A single arginine, set in a loop just past a strand, marks one end of a binding site on a serine hydrolase family protein from the Parcubacteria group. The rest of the site spans strands, loops and a neighboring helix.

Target sequence: MIKRVFLIHGWGGKPDNHWFPWLSWELKSRGFDVYALTMPHADAPKVSEWVVTIKDAVGRPDKETFFVGHSLGCIAVVRYIEQLQKTARVGGCVFVAGFLSDLGIPEVEDFVNTPLDVGKAKSHCPKFVTIFSDNDSYISMEKSLEFQKALGAKAILERGKGHFSKKEGVDALPSVFRSIIEMSE

Starting 64-residue minibinder: MEELKKAAEKLSPQNQLYAEVIFLLLENNPDMSEEDREKLMSMMREAIEKDSQELFEKALDFVQ

Predicted structure:
Amino acid sequence: MIKRVFLIHGWGGKPDNHWFPWLSWELKSRGFDVYALTMPHADAPKVSEWVVTIKDAVGRPDKETFFVGHSLGCIAVVRYIEQLQKTARVGGCVFVAGFLSDLGIPEVEDFVNTPLDVGKAKSHCPKFVTIFSDNDSYISMEKSLEFQKALGAKAILERGKGHFSKKEGVDALPSVFRSIIEMSE
Amino acid sequence: MEELKKAAEKLSPQNQLYAEVIFLLLENNPDMSEEDREKLMSMMREAIEKDSQELFEKALDFVQ
Repeated sequence: MIKRVFLIHGWGGKPDNHWFPWLSWELKSRGFDVYALTMPHADAPKVSEWVVTIKDAVGRPDKETFFVGHSLGCIAVVRYIEQLQKTARVGGCVFVAGFLSDLGIPEVEDFVNTPLDVGKAKSHCPKFVTIFSDNDSYISMEKSLEFQKALGAKAILERGKGHFSKKEGVDALPSVFRSIIEMSE
Repeated sequence: MEELKKAAEKLSPQNQLYAEVIFLLLENNPDMSEEDREKLMSMMREAIEKDSQELFEKALDFVQ
């Protein structure tokens, strides 16, 4: 059974953002199929469009289906998982710079203006990892811990990684790779 | 550990968050040896006493 990993970029992003190409190469070398998705209207995102895009790309999910999100991509994955049919399961999620509450940014409000059904998300996904930075200018550590606690996720703090962008020097992120390997074994 | 968590409430805001993360990591690591747990607690006690970000960063590196 082939393991599949879907990579979901953030607001205004692209499928080759930041550390996504590095992660894709590393995971493919370990036998994963890796799908870095192009999310629709990334600079004016709508949660319904992003969820449909994830759903269409994933097709039938199973316990060998894994997700990696960056920033807005994290909550987009959670919104996709919330809408799964009751018997559907995924293998796990690794969320980098994730959040679940308003950041004061109108363009992302659509994704967080409805309460998250954490119980439903956990019923479809047994493993969550959150990776966050202590100096992210968008996502405070308080917002990161809020997201971590809501999901009951394993937490990893990366010091000095900003918003995990290539411009901030983050073009590889070994903690994501290790997390996917560990949760898929 | 509950005594350290209470002491951490008096830290600067940023160091309160560092302490919270370190306590979370410790609570979710049941396989840590008693020796390592005791060393981490000693590191945390000093970091809290001094309200020192550098010491919290060292404790974070130790627990991760």

That arginine is the target's Arg159. Nearby, the target offers nonpolar side chains at Phe132, Met141, Leu145 and Leu157, and charges that include Asp134 and Lys149. The binder meets them with helix 2, helix 4 and its last residue. All structures and binding outcomes here are computed predictions, not measurements. Each design is built on and compared with the baseline, the best design so far.

The binder's Tyr18, in helix 2, hydrogen-bonds to the target's Asp134 and rests against both it and Leu157. Is Y18P predicted to enhance binding?

Result: No, predicted binding falls sharply, and no reliable pose emerges. Proline cannot replace the ring or its hydroxyl, and probably distorts the helix too.

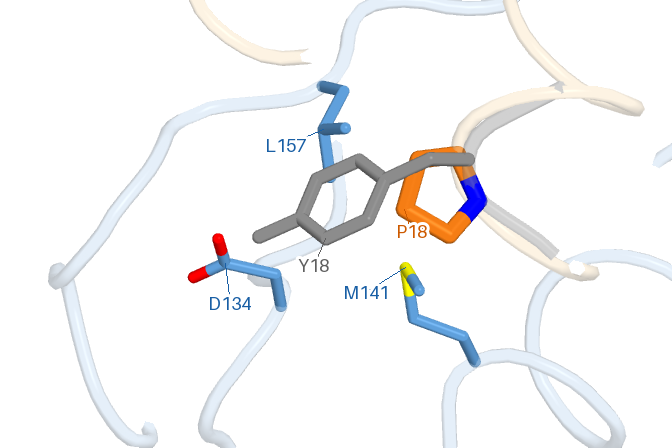
Y18P is laid onto the baseline's pose near Asp134, Met141 and Leu157, with the old side chain gray, the new one orange and target residues blue. The close-ups each come from a single predicted structure, whose polar contacts are dashed; some don't hold up in repeat predictions, and the text doesn't count them.

The binder's Val21, also in helix 2, nestles among the target's Phe132, Leu145 and Leu157. Would V21M be expected to bind better or worse than the baseline?

Result: Worse, and the binder's placement becomes uncertain. Methionine is also nonpolar, but may be too long for a space that suits valine.

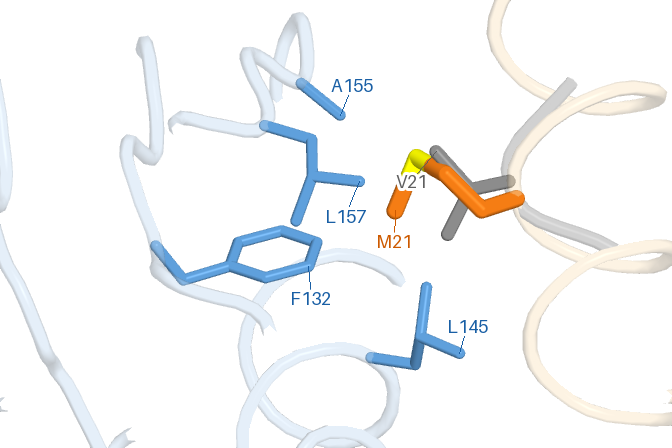
V21M is shown with the target's Phe132, Leu145, Ala155 and Leu157.

A helical turn along, the binder's Leu24 lies against the target's Gln148 and Ala155. Does L24F bring about stronger predicted binding?

Result: No, it weakens. There is no dependable pose to inspect, but a rigid ring may fit this surface less well than leucine.

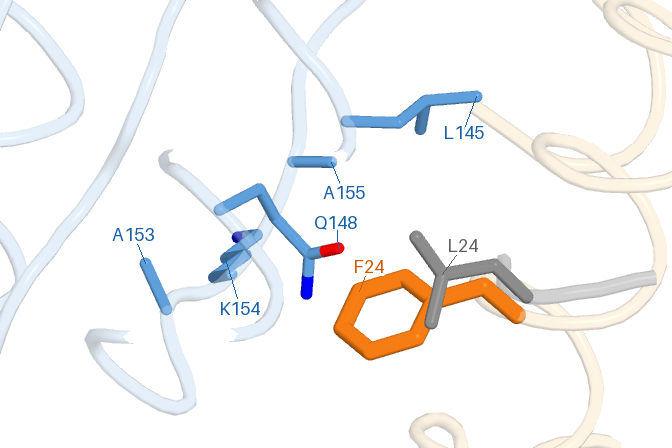
L24F appears beside the target's Leu145, Gln148 and Ala153 through Ala155.

In helix 4, the binder's Asp61 forms a salt bridge with the target's Arg159. Does D61P enhance modelled binding?

Result: No, it reduces it and leaves the pose in doubt. Proline removes the negative charge and may also fray the helix.

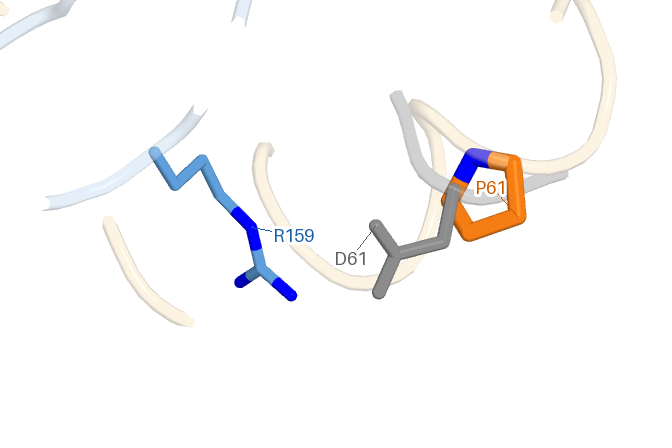
D61P is shown with the target's Arg159.

The binder ends in a loop at Gln64, which hydrogen-bonds to the backbone of the target's Leu157. Would Q64E be predicted to bind better or worse?

Result: Neither; about the same, so the baseline stays. Glu64 trades the backbone bond for a salt bridge with Arg159. The binder's Glu57 gives up its own bridge and packing there for a backbone hydrogen bond, and no longer sits near the like-charged Asp134. Gains and losses appear to cancel.

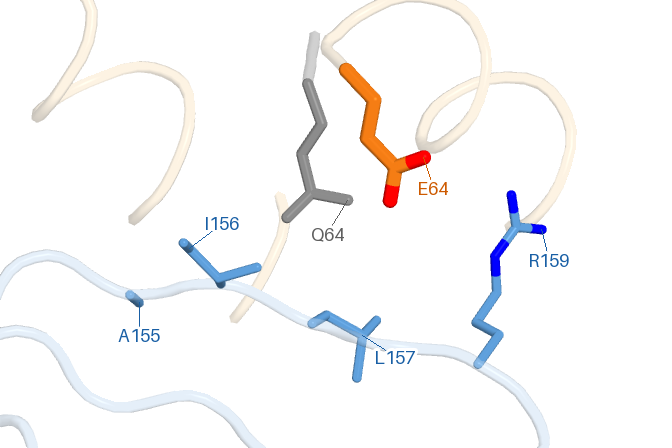
Q64E appears with the target's Ala155 through Leu157 and Arg159.

The binder's Leu25, in helix 2, only grazes the target's Ala155. Does L25I bring about stronger computed binding?

Result: Yes, and L25I enters the baseline. Isoleucine makes just as little contact, while the binder's Glu57 is no longer close to the target's Asp134. Less charge repulsion might help, but the contacts offer no clear explanation.

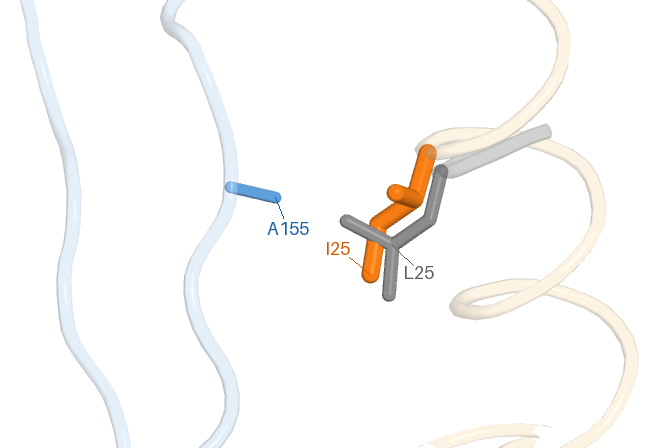
L25I is shown beside the target's Ala155.

In this baseline, the binder's Gln64 leans on the target's Ile156 as well as bonding to the Leu157 backbone. Is Q64R predicted to enhance binding?

Result: No, it greatly reduces it, and the model finds no convincing pose. A long, positive side chain may be repelled by the target's nearby Arg159.

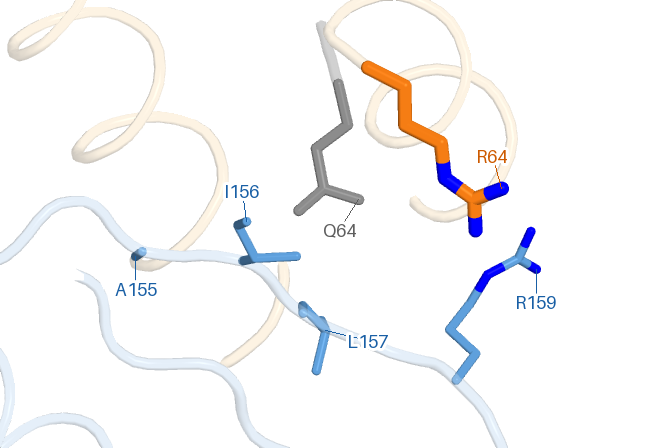
Q64R is laid onto the baseline's pose near the target's Ala155 through Leu157 and Arg159.

The binder's Glu57, in helix 4, lies against the target's Arg159 and forms a salt bridge with it. Would E57D be expected to bind better or worse?

Result: Neither; about the same, and glutamate stays. Aspartate keeps both interactions, and the binder's Tyr18 picks up contact with the target's Met141. The shorter acid apparently does the same job.

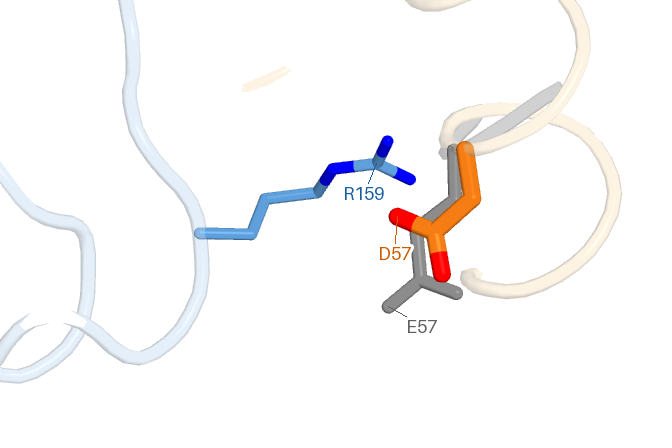
E57D is shown with the target's Arg159.

At the same position, does E57F, which puts a ring in place of the acid paired with Arg159, bring about stronger predicted binding?

Result: Yes, stronger binding is predicted, and E57F is carried forward. Phe57 packs against Arg159 without a salt bridge. The binder's Tyr18 gains Met141, while its Leu24 loses Ala155. An aromatic face can pair well with arginine's flat, charged tip, which may outweigh the lost bridge, especially as Asp61 still supplies one.

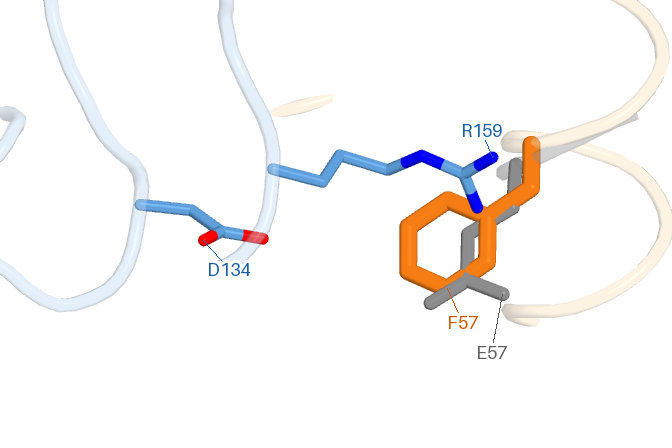
E57F appears with the target's Asp134 and Arg159.

The binder's Phe57 now rests on the target's Arg159. Does F57I enhance modelled binding?

Result: No, it reduces it. Isoleucine still touches Arg159, but the binder's Tyr18 loses Met141. Nonpolar bulk alone seems insufficient, since isoleucine offers arginine neither a ring nor a charge.

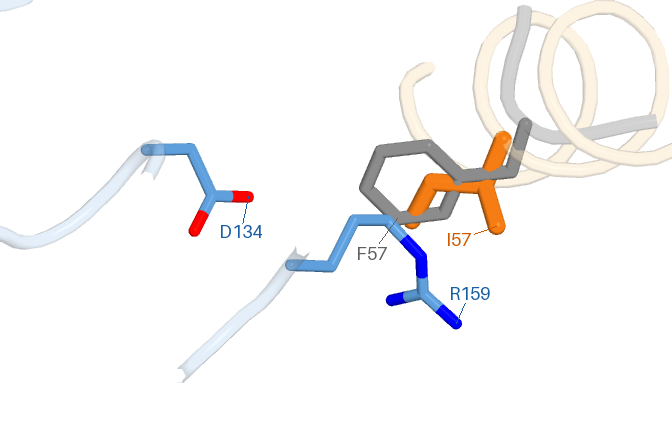
F57I is shown with the target's Asp134 and Arg159.

The binder's Asn28, in helix 2, just brushes the target's Gln148 and Ala153. Would N28Q be predicted to bind better or worse?

Result: Much better, and N28Q joins the baseline. Gln28 hydrogen-bonds to the backbone of the target's Ala153 and Ala155 and lies against Lys154, while the binder's Leu24 regains Ala155. One extra methylene probably brings the amide within reach of backbone groups along the strand's edge.

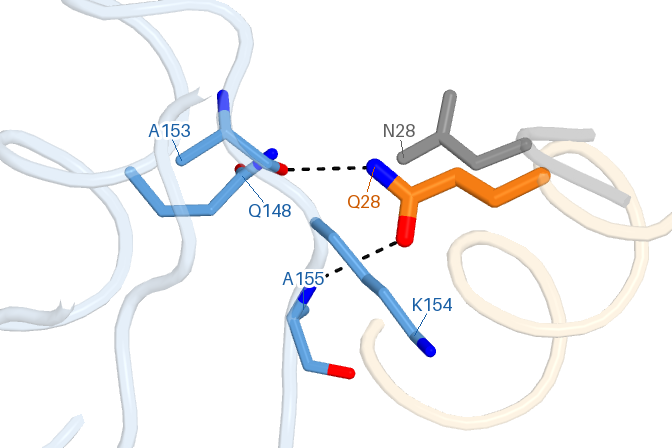
N28Q appears beside the target's Gln148 and Ala153 through Ala155.

Near the other end of helix 2, the binder's Leu17 sits against the target's Met141 and Glu142. Does L17F bring about stronger computed binding?

Result: No, it weakens. The ring keeps Met141 but exchanges Glu142 for Leu145, and the binder's Gln14 gains a hydrogen bond to the backbone of the target's Asp134. These contacts do not account for the decline, though the larger ring may fit awkwardly.

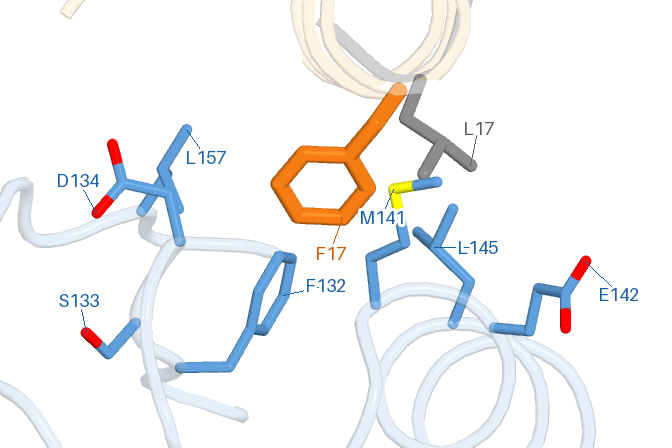
L17F is shown with the target's Phe132 through Asp134, Met141, Glu142, Leu145 and Leu157.

The binder's Val21 still sits among the target's Phe132, Leu145 and Leu157. Is V21M predicted to enhance binding on the present baseline?

Result: No, it reduces it greatly. This time there is a usable pose, with methionine touching the same residues as valine. The contacts alone do not explain the drop, but crowding would fit both methionine designs.

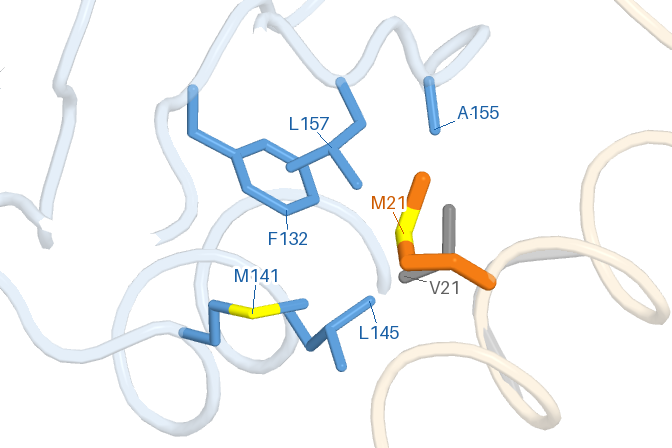
V21M appears with the target's Phe132, Met141, Leu145, Ala155 and Leu157.

The binder's Asp61 retains its salt bridge with the target's Arg159. Would D61Q be expected to bind better or worse?

Result: Worse. Gln61 makes no lasting contact with the target, and the binder's Leu60 loses touch with Arg159, although its Glu54 forms a new bridge there. Since glutamine, unlike proline, suits a helix, the missing charge at position 61 is the likeliest common cause.

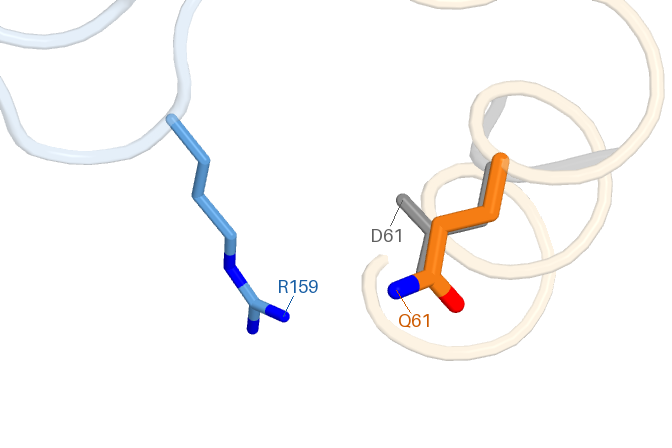
D61Q is shown with the target's Arg159.

Does V21K, which places an amine where the binder's valine meets the target's Phe132, Leu145 and Leu157, bring about stronger predicted binding?

Result: No, it weakens drastically, with no trustworthy pose. Lysine is long like methionine, and would probably also pay for burying a charge among nonpolar side chains.

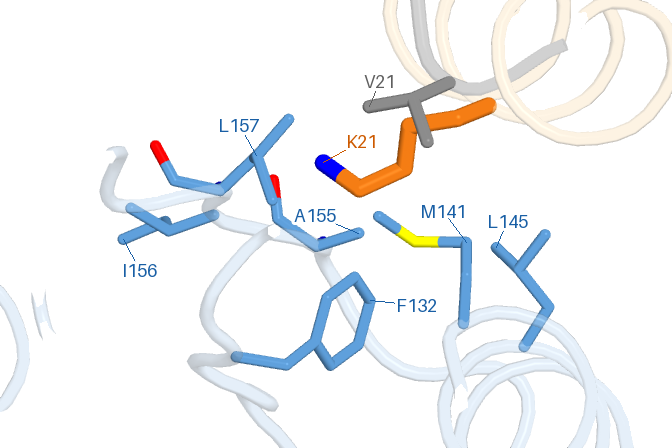
V21K appears with the target's Phe132, Met141, Leu145 and Ala155 through Leu157.

The binder's Gln64 continues to touch the target's Ile156 and bond to the Leu157 backbone. Does Q64S enhance modelled binding?

Result: No, it reduces it. Ser64 keeps no stable hold on the target. Serine can hydrogen-bond, but seems too short to reach the strand.

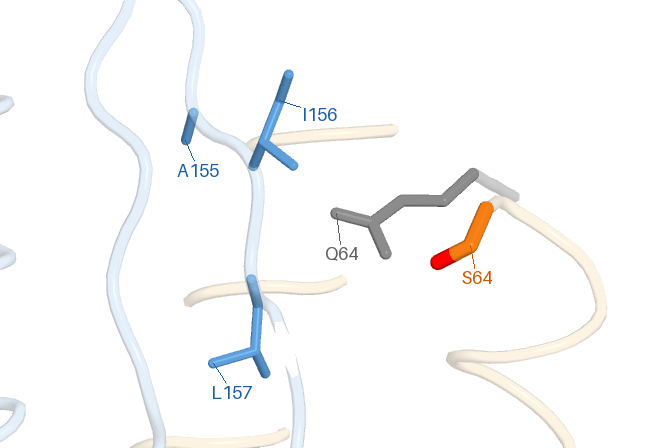
Q64S is shown beside the target's Ala155 through Leu157.

The binder's Phe57 still lies on the target's Arg159. With Gln28 in place, would F57I be predicted to bind better or worse?

Result: Worse again. Isoleucine keeps the Arg159 contact, and the binder's Tyr18 once more loses Met141. That contact also appeared with E57D without a predicted gain, so the ring itself is the likelier advantage.

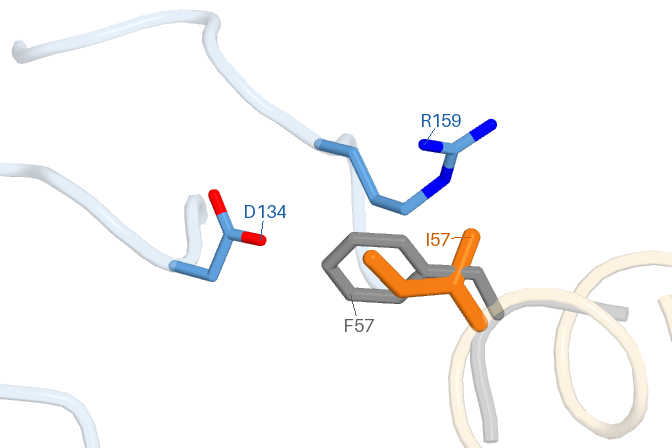
F57I appears with the target's Asp134 and Arg159.

Does Q64T, replacing the binder glutamine that meets the target's Ile156 and Leu157, bring about stronger computed binding?

Result: No, it weakens. Like serine, threonine makes no persistent contact with the target, and its extra methyl adds no reach. Only glutamate, similar in length to glutamine, has matched it in the predictions.

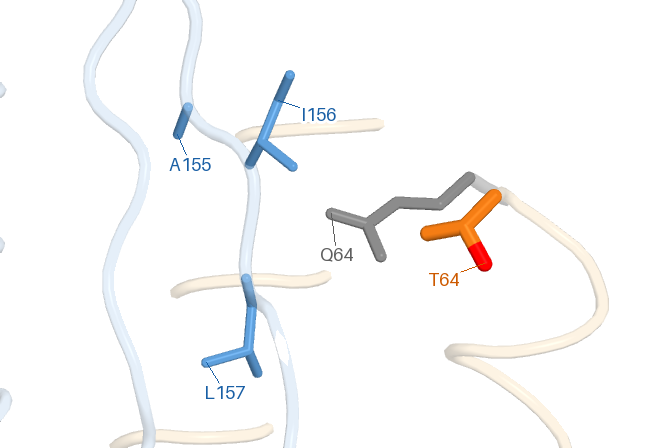
Q64T is shown beside the target's Ala155 through Leu157.

The best design overall is L25I/N28Q/E57F. It is predicted to bind far better than the starting binder, with a confidently modelled interface.

Final sequence: MEELKKAAEKLSPQNQLYAEVIFLILEQNPDMSEEDREKLMSMMREAIEKDSQELFFKALDFVQ

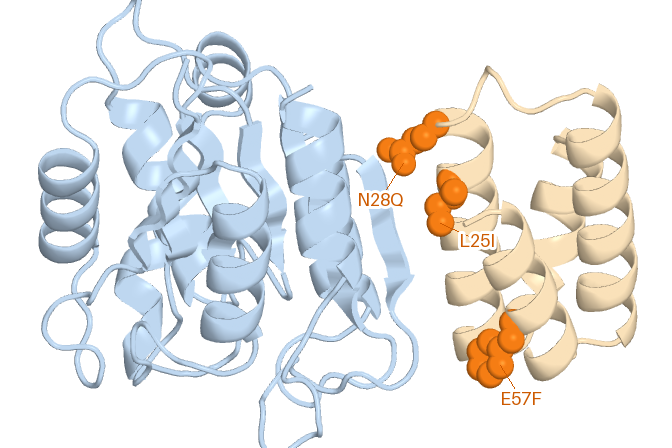
The final complex shows the target in pale blue, the binder in pale orange and the changed side chains as orange spheres.

Against this target, the predictions favor a compact nonpolar center. The binder's Val21 fits among the target's Phe132, Leu145 and Leu157, flanked by binder leucines at 17 and 24 that fare better than phenylalanine. Isoleucine is preferred to leucine at 25, for unclear reasons. The binder's Tyr18 combines packing with a hydrogen bond to the target's Asp134. The binder's Glu20 pairs with the target's Lys149, and its Leu60 lies against Leu157 and Arg159, though neither position was varied.

Around that center, the predictions favor glutamines at binder positions 28 and 64, long enough to hydrogen-bond to the target's backbone at Ala153, Ala155 and Leu157, with glutamate tolerated at 64. The target's Arg159 appears best served by an aromatic ring at 57 together with an acid at 61. The changes to avoid, by these predictions, are long or charged side chains at 21, isoleucine at 57, loss of the acid at 61, short or positive side chains at 64, and proline in the contacting helices.